Student: The target is a DUF4189 domain-containing protein from Luteimonas, or possibly one domain of it. Its sequence is: MLFLATGFASAQTACPQGVAAGSAQCGPSSLVNPGSAADYVQPVPKIKWESSWGAIASDNKGIFGILTDLPSRRSAKKAAVEECRRRGGDGCSVNLVFKNQCAAVGASDENAFASGAPTIEEATARAMQRCRTANGEGECRVFYAGCSMAKRVW

The starting minibinder is: MKLYNVYLDDGTGTKTMRVPELEARRIVRDFIREMDPDDKDVSLDDIAPDNFEWSALDMPSGLTYIAIPELA

Here is the predicted structure of the unmutated complex.
């Protein structure tokens, strides 16, 4: 299911060209009237999102650190690298950083591929396709699939 | 000297550049800083020029932002 962000795009046909997306100019109907109180419009309720970060780190030898639901890129990167090291990884580095999205790892006995996308299905398809391209059909499995999605805080 | 493809998508289409390693890192860093105002502290060391992806959904707009460097 897509996020409801598409509702904002549906009102674009009514917005005047050359006006930044403000509540008055890009609301459900155009309220732009030259010479009127154009900056005096009905408040649109603010929707506040808390972004959610994930990261996938690896030593590129089969050890991974995968963390989601962290408040920043830096904390996600740090947590993923630390988890990779805790699990015994040597030379752990970040392969994927994703914000408000899903991620997957497609892996073979030889290598692994991390990909992000808006849904688990897309992320998995991308990761597995990269794995099959590098290794051949039937050599790959889904090692990980998960999401780190924004949370509405109001 | 090795060249890298840098794919950038700001939600309106993919731009592709072919540049040396340091410039690829710099382009991706600058893109991230521009596209995510809450993440201004990304550094060159945060970005590998290959085997790296940054991907973000911008909640207000619904657009997906992507930066991928890869060996050409």
């Amino acid at each position: 299911m897509l996020f409801l962000a598409t509702g904002f795009a549906s009102a674009q046909t009514a917005c005047p060209q050359g006006v930044a997306a403000g509540s008055a100019q890009c609301g459900p109907s155009s309220l732009v009237n030259p010479g009127s109180a154009a900056d005096y419009v009905q408040p649109v309720p603010k929707i506040k999102w808390e972004s959610s970060w994930g990261a996938i780190a690896s030593d590129n030898k089969g050890i991974f650190g995968i963390l989601t639901d962290l408040p920043s890129r830096r904390s996600a990167k740090k947590a993923a690298v630390e988890e990779c090291r805790r699990r015994g990884g040597d030379g752990c580095s970040v392969n994927l950083v994703f914000k408000n999205q899903c991620a997957a790892v497609g892996a073979s006995d030889e290598n692994a591929f991390a990909s992000g996308a808006p849904t688990i299905e897309e992320a998995t398809a991308r990761a597995m396709q990269r794995c099959r391209t590098a290794n051949g059909e039937g050599e790959c499995r889904v090692f990980y699939a998960g999401c780190s999605m924004a949370k509405r805080v109001w | 000297m090795k060249l890298y493809n840098v794919y950038l998508d700001d939600g309106t289409g993919t731009k592709t550049m072919r540049v040396p390693e340091l410039e690829a890192r710099r382009i991706v860093r600058d893109f991230i800083r521009e596209m995510d105002p809450d993440d201004k502290d990304v550094s060159l060391d945060d970005i590998a020029p290959d085997n790296f992806e940054w991907s973000a959904l911008d909640m207000p707009s619904g657009l997906t932002y992507i930066a991928i460097p890869e060996l050409a």

Where does it sit on the target?

Tutor: Along the target strand from Val94 to Lys99, which pairs with the binder's third strand, residues 51 to 57. Nearby, target Arg73, Arg74 and Lys77 meet an acidic binder loop, and Arg126 meets binder Glu53. All structures and binding effects here come from computation, not measurement. Each mutant is compared with the parent sequence, meaning the best binder so far.

Student: Take binder leucine 57 to alanine with serine 61 to isoleucine. Leu57 pairs its backbone with target Lys99 and both hydrogen-bonds to and rests against Asn100; Ser61 has no lasting contact. Worth it?

Tutor: Probably not; binding is predicted to fall sharply. The mutant cannot be placed reliably on the target. Alanine may leave too little side chain against Asn100, but either substitution could be responsible.

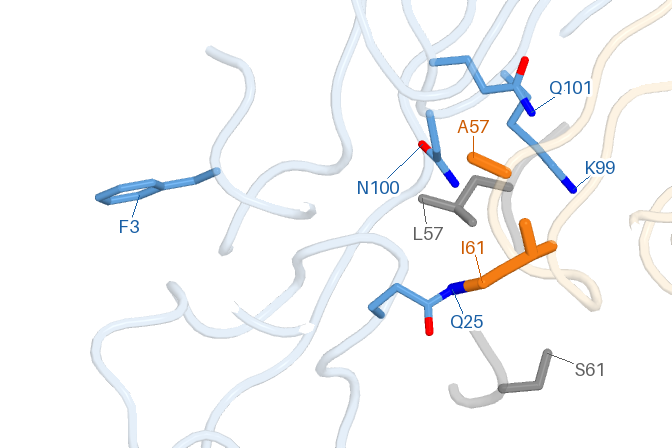
Leucine 57 to alanine and serine 61 to isoleucine near target Lys99 and Asn100, with old side chains gray, new ones orange and target residues blue. The close-ups each come from a single predicted structure, whose polar contacts are dashed; the text goes by what most predictions agree on, which may be fewer bonds.

Student: What does leucine 57 to tyrosine alone do at that spot beside target Lys99 and Asn100?

Tutor: Decline, and a large one, is the prediction. No dependable binding arrangement emerges, so there are no contacts to explain it.

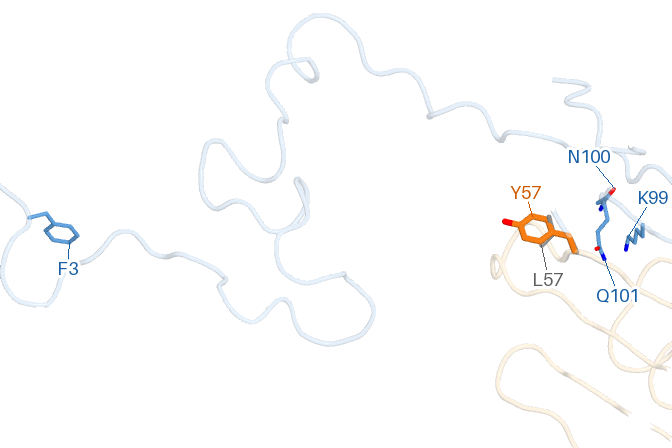
Leucine 57 to tyrosine beside target Lys99, Asn100 and Gln101.

Student: Would the same leucine 57 to tyrosine tighten or loosen the grip if joined by alanine 48 to asparagine, at a loop position with no regular partner?

Tutor: Loosen it, the model says. Tyr57 keeps leucine's contacts and Asn48 adds none, while binder Met59 comes away from target Asn100. The larger ring may displace its neighbor. The parent sequence is still the starting one.

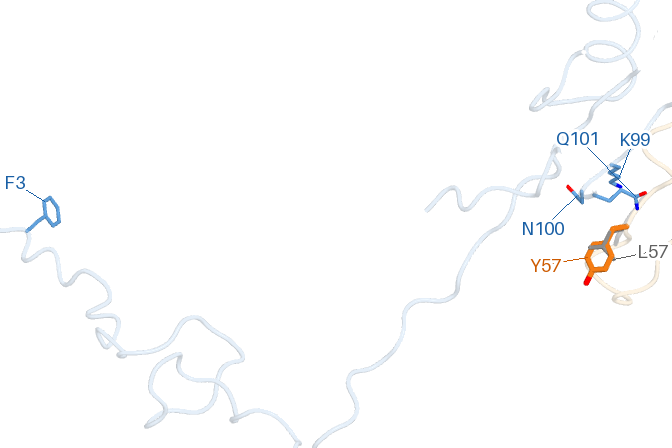
Leucine 57 to tyrosine with target Lys99 and Asn100.

Student: How about serine 43 to aspartate, threonine 64 to valine and proline 69 to isoleucine? Only Thr64 reaches the target, grazing Gln101 and Pro118. Worth making?

Tutor: Probably, yes. A large gain in binding is predicted, and this becomes the parent sequence. Val64 settles against target Pro118, plausibly because a methyl suits that nonpolar ring better than a hydroxyl. Asp43 and Ile69 make no consistent contact. Elsewhere, binder Asn51 trades target Asn60 for Arg130, binder Glu70 forms a salt bridge with that arginine, and binder Phe52 reaches target Val97. The credit belongs to the three substitutions together.

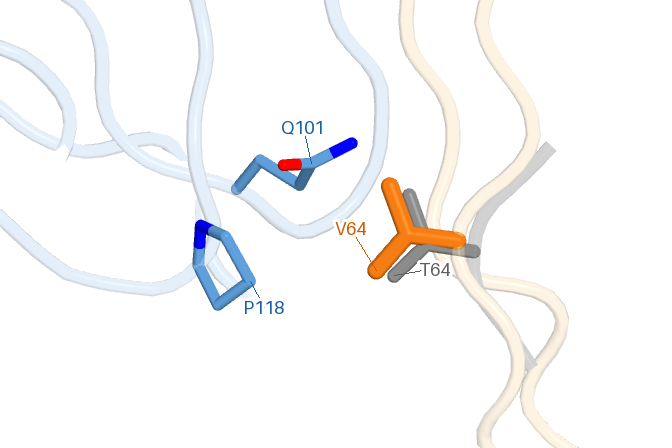
Threonine 64 to valine near target Gln101 and Pro118.

Student: Binder Asn51 hydrogen-bonds to target Asn95 and Arg130, and Phe52 lies against Val94 and Val97. A verdict on asparagine 51 to glutamine with phenylalanine 52 to leucine?

Tutor: Decline, predicted to be steep. Gln51 loses those hydrogen bonds, and Leu52 only brushes target Val94 and Asn95. The acidic loop picks up contacts with target Arg74 and Lys77, evidently too little compensation. This end of the strand may need asparagine's exact reach, the broad aromatic ring, or both.

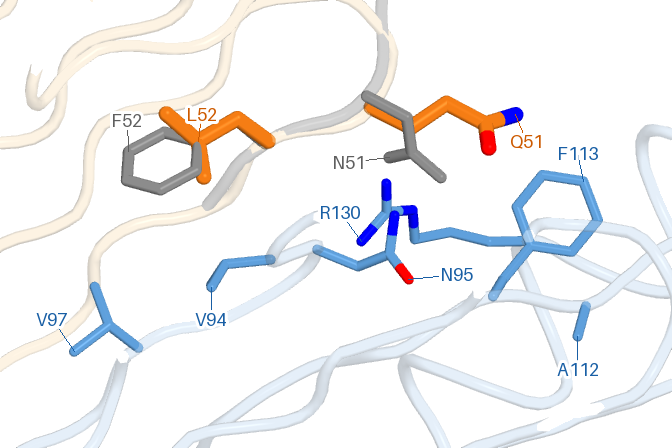
Asparagine 51 to glutamine and phenylalanine 52 to leucine near target Val94, Asn95, Val97 and Arg130.

Student: Consider glutamate 53 to asparagine, serine 55 to tyrosine and leucine 57 to tryptophan. All three pair with the target strand. Glu53 also touches target Leu96, Gly116, Arg126 and Arg130, Ser55 hydrogen-bonds to Gln101, and Leu57 rests on Asn100. Tighter or looser?

Tutor: Much looser, by prediction, with no trustworthy complex. Alternate side chains on a strand point the same way, so this removes a charge and adds bulky rings on one face, which may obstruct the pairing.

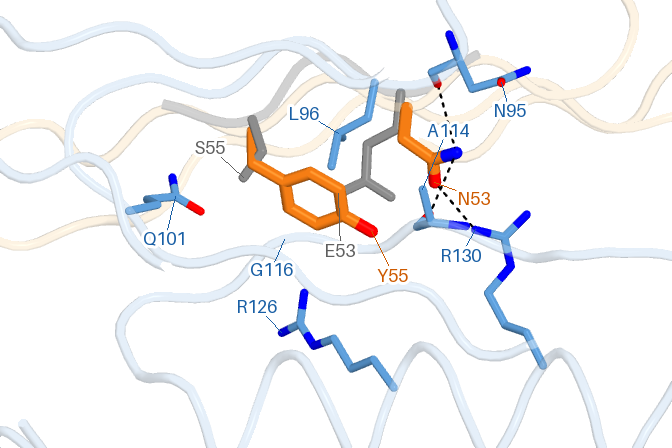
Glutamate 53 to asparagine and serine 55 to tyrosine near target Leu96, Gln101, Arg126 and Arg130.

Student: Is it worth combining threonine 12 to isoleucine and lysine 15 to threonine, both off the interface, with leucine 57 to tyrosine beside target Lys99 and Asn100?

Tutor: Not for binding; little change is expected, and the parent sequence stays. Positions 12 and 15 remain uninvolved. Tyr57 keeps the backbone pairing and packing, though its hydrogen bond to Asn100 goes, as does the contact binder Met59 makes there. This background seems to tolerate the ring.

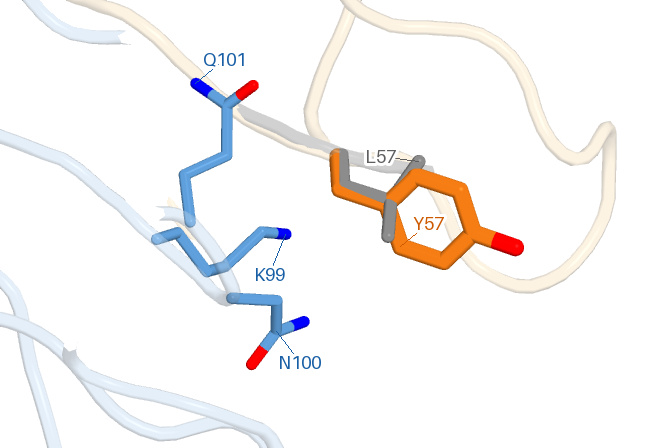
Leucine 57 to tyrosine among target Lys99, Asn100 and Gln101.

Student: Binder Asp46 forms salt bridges with target Arg73 and Lys77, Phe52 covers Val94 and Val97, and Ser55 bonds to the strand and Gln101. Sum up aspartate 46 to glutamine, phenylalanine 52 to leucine and serine 55 to leucine.

Tutor: Decline, a severe one in the prediction, leaving the binder's position uncertain. A charge, an aromatic ring and a small hydroxyl disappear together, and any of those losses could matter.

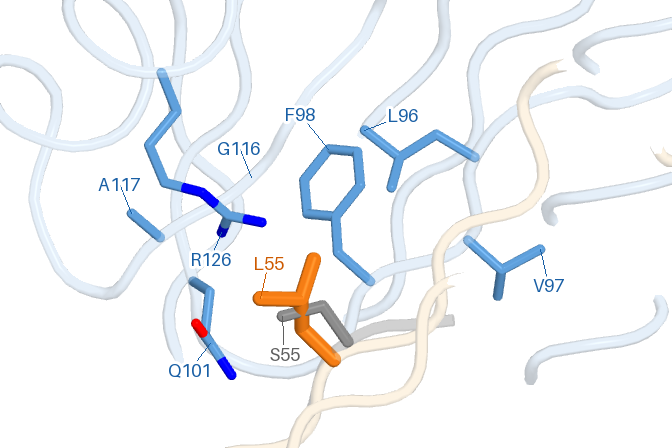
Serine 55 to leucine near target Val97, Phe98 and Gln101.

Student: Binder Ala48 now just grazes target Val94. Would alanine 48 to asparagine alone tighten or loosen the hold?

Tutor: Neither, the model suggests. Asn48 hydrogen-bonds to target Ser93, but binder Asn51 lets go of Arg130. The gain and loss may cancel, and the substitution is not kept.

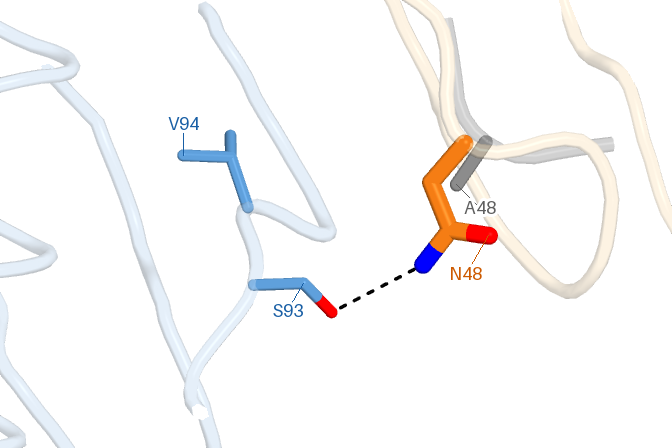
Alanine 48 to asparagine beside target Ser93 and Val94.

Student: What about phenylalanine 52 to methionine, glutamate 53 to asparagine and alanine 56 to glutamate? Phe52 sits on the target valines, Glu53 pairs with the strand and reaches Arg126 and Arg130, and Ala56 touches Lys99. Worthwhile?

Tutor: Probably not; predicted binding drops a long way, and no credible placement is found. Glutamate near a lysine looks attractive, but any benefit may be swamped by losing the ring at 52 and the charge at 53.

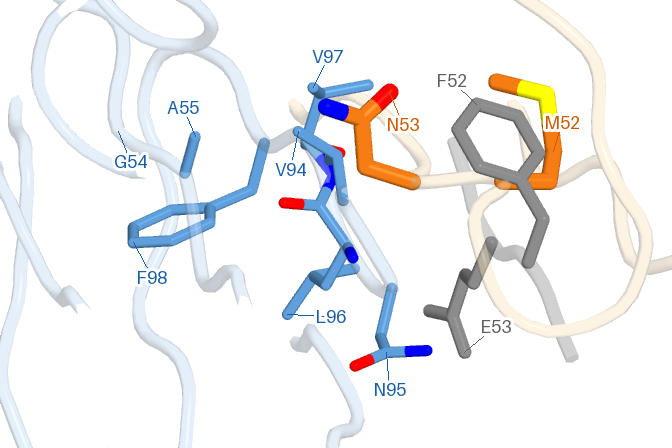
Glutamate 53 to asparagine and phenylalanine 52 to methionine, overlaid on the parent's pose near target Val94 through Phe98.

Student: Binder Ile68 makes only glancing contact with target Arg126. Your word for isoleucine 68 to arginine?

Tutor: Improvement, as predicted, making this the parent sequence. Arg68 lies against target Arg130, while binder Leu57 loses its hydrogen bond to Asn100. Like charges ordinarily repel, but arginines can stack their flat ends, and nearby binder glutamates might offset the charge. That explanation is tentative.

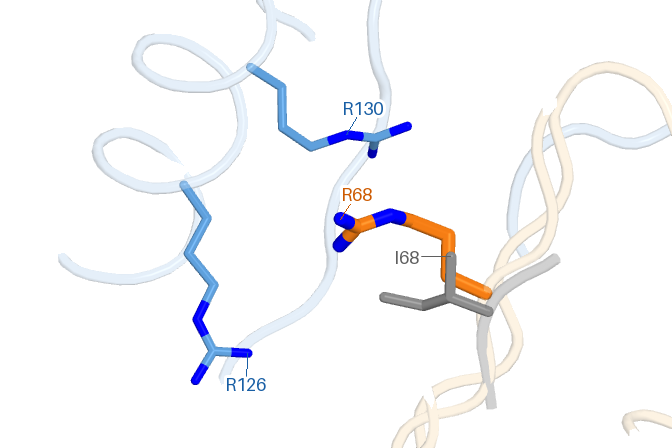
Isoleucine 68 to arginine near target Arg126 and Arg130.

Student: In the binder's acidic loop, Asp38 skims target Lys99 and Val42 leans on Arg73. Do aspartate 38 to tyrosine and valine 42 to tryptophan tighten or loosen things?

Tutor: They are expected to loosen them. Tyr38 finds no stable partner and Trp42 simply takes over the Arg73 contact. Binder Asp41 and Glu53 gain bonds, but Arg68 nears the like charge of target Arg126. Losing an acid beside a positive surface may cost something, though the contacts give no clear cause.

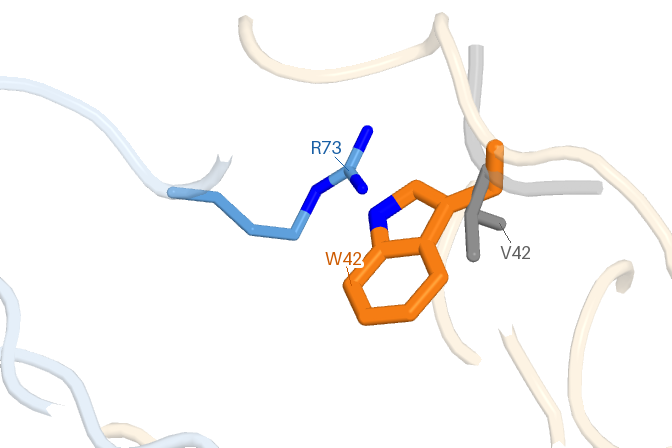
Valine 42 to tryptophan against target Arg73.

Student: Binder Asp36 has a salt bridge to target Lys99. Is aspartate 36 to glutamate worth it?

Tutor: Not for binding; the prediction hardly moves, so it is left out. Glu36 keeps the bridge and nestles against target Trp53 and Lys99, while binder Asp39 leaves Trp53 and binder Arg68 leaves Arg130. Either acid seems to serve.

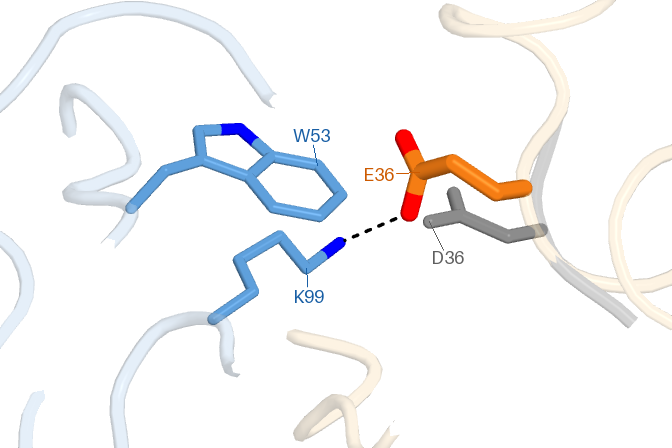
Aspartate 36 to glutamate beside target Trp53 and Lys99.

Student: Binder Glu53 pairs with target Asn95 and Val97, touches Leu96 and Gly116, and bridges to Arg130, where Arg68 also rests. A verdict on glutamate 53 to glutamine with arginine 68 to aspartate?

Tutor: Decline, computed to be large. Gln53 holds on to Leu96 and Val97 but loses the rest, and Asp68 finds no partner. Binder Asn51 and Glu70 also release Arg130, and Phe52 leaves Val94. Glu53's charge may organize this network, although Arg68 is removed at the same time.

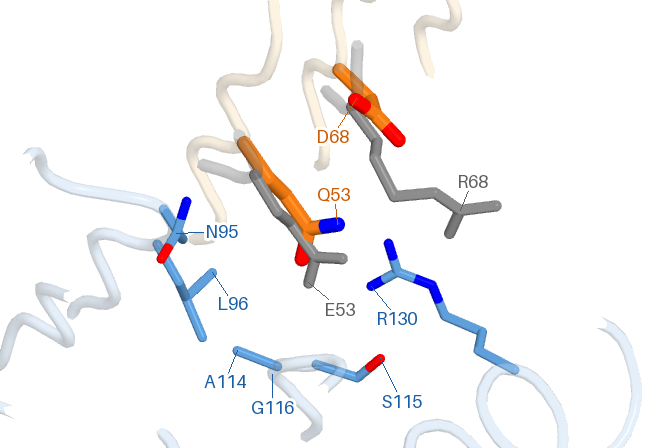
Glutamate 53 to glutamine and arginine 68 to aspartate near target Asn95, Leu96 and Arg130.

Student: Binder Leu57 still pairs with target Lys99 and touches Asn100. On this parent sequence, would leucine 57 to tyrosine alone tighten or loosen the grip?

Tutor: Neither, going by the prediction, so leucine stays. Tyr57 extends to target Gln101, but binder Met59 loses Asn100, perhaps an even trade. The same substitution fares badly on the starting sequence, so its effect appears to depend on background.

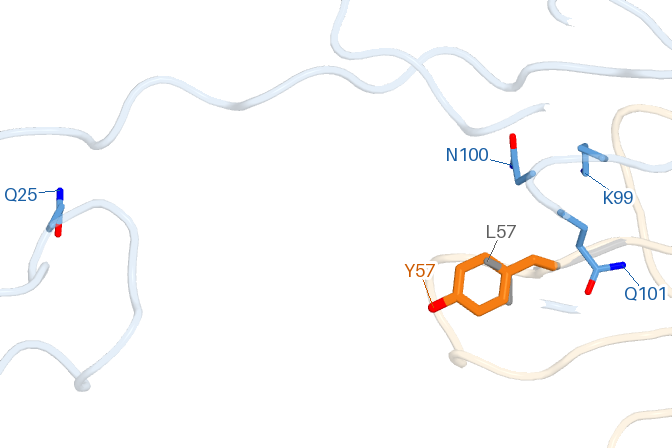
Leucine 57 to tyrosine near target Gln25, Asn100 and Gln101.

Student: Then aspartate 36 to tyrosine, phenylalanine 52 to asparagine and glutamate 53 to histidine? Their target partners include Lys99 for Asp36, the valines for Phe52, and the strand and Arg130 for Glu53. Worth trying?

Tutor: Probably not; a heavy loss of binding is predicted, with no convincing bound arrangement. Removing acids that face positive residues and putting a polar group over the valines could each contribute.

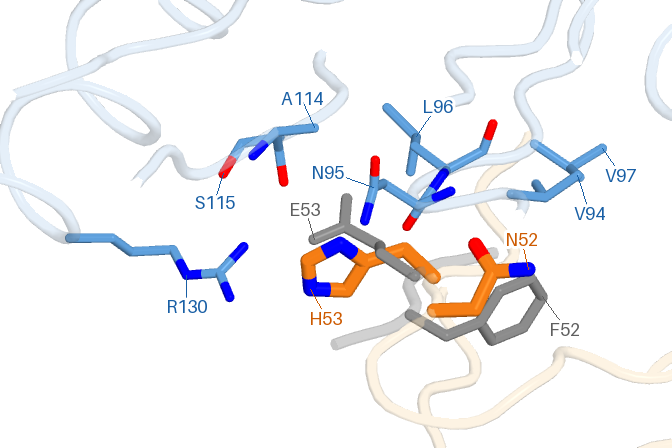
Glutamate 53 to histidine and phenylalanine 52 to asparagine near target Val94, Val97 and Arg130.

Student: Binder Leu22 is in the first helix, off the interface, and Leu57 lies by target Lys99 and Asn100. A verdict on leucine 22 to lysine with leucine 57 to tyrosine?

Tutor: Improvement is predicted, and both are kept. Tyr57 again adds target Gln101 as binder Met59 leaves Asn100. Binder Asp43 engages target Lys77, and Asp41 bonds to Arg73 through backbone, while Asp41 and Asp46 lose their salt bridges to Arg73. Since tyrosine alone is neutral on this parent, Lys22 seems to make the difference, at least in its company. It makes no lasting target contact, so any effect is presumably indirect.

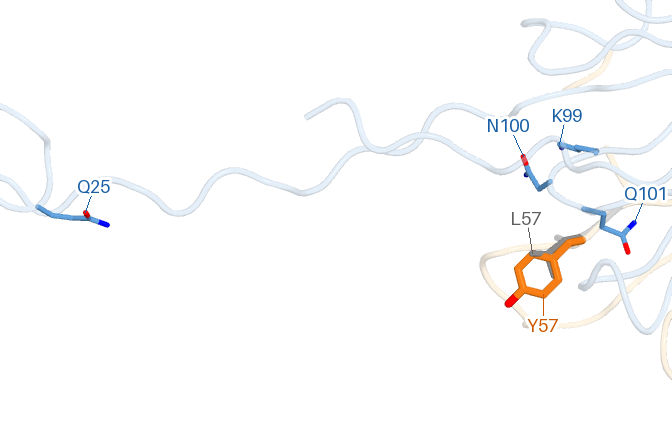
Leucine 57 to tyrosine alongside target Lys99, Asn100 and Gln101.

Student: Which design is best overall?

Tutor: That one, predicted to bind far better than the start, with a confidently modelled interface. It carries Lys22, Asp43, Tyr57, Val64, Arg68 and Ile69: MKLYNVYLDDGTGTKTMRVPEKEARRIVRDFIREMDPDDKDVDLDDIAPDNFEWSAYDMPSGLVYIARIELA

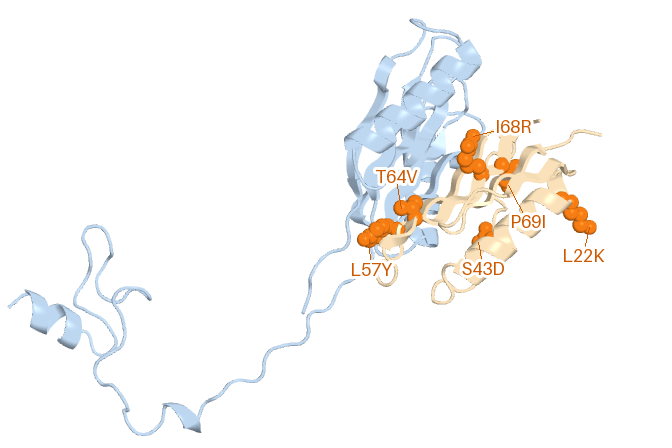
The final complex, with the target pale blue, the binder pale orange and side chains differing from the start as orange spheres.

Student: So what does this target want from a binder?

Tutor: The predictions favor a strand paired with target Asn95, Val97 and Lys99. On that binder strand, they favor phenylalanine at 52 over the target's valines, glutamate at 53 toward its Arg126 and Arg130, and small polar Asn51 and Ser55. Every mutant altering those positions fares much worse, although none changes just one residue. Position 57 takes leucine or, in some backgrounds, tyrosine.

Around the strand, they favor binder acids at 36, 39, 43 and 46, facing target Lys99, Arg73 and Lys77, a small nonpolar residue at 64 against target Pro118, and arginine at 68 despite its positive neighbors. They argue against crowding the paired strand, neutralizing Glu53, shrinking Phe52 or putting bulky aromatics in the acidic loop.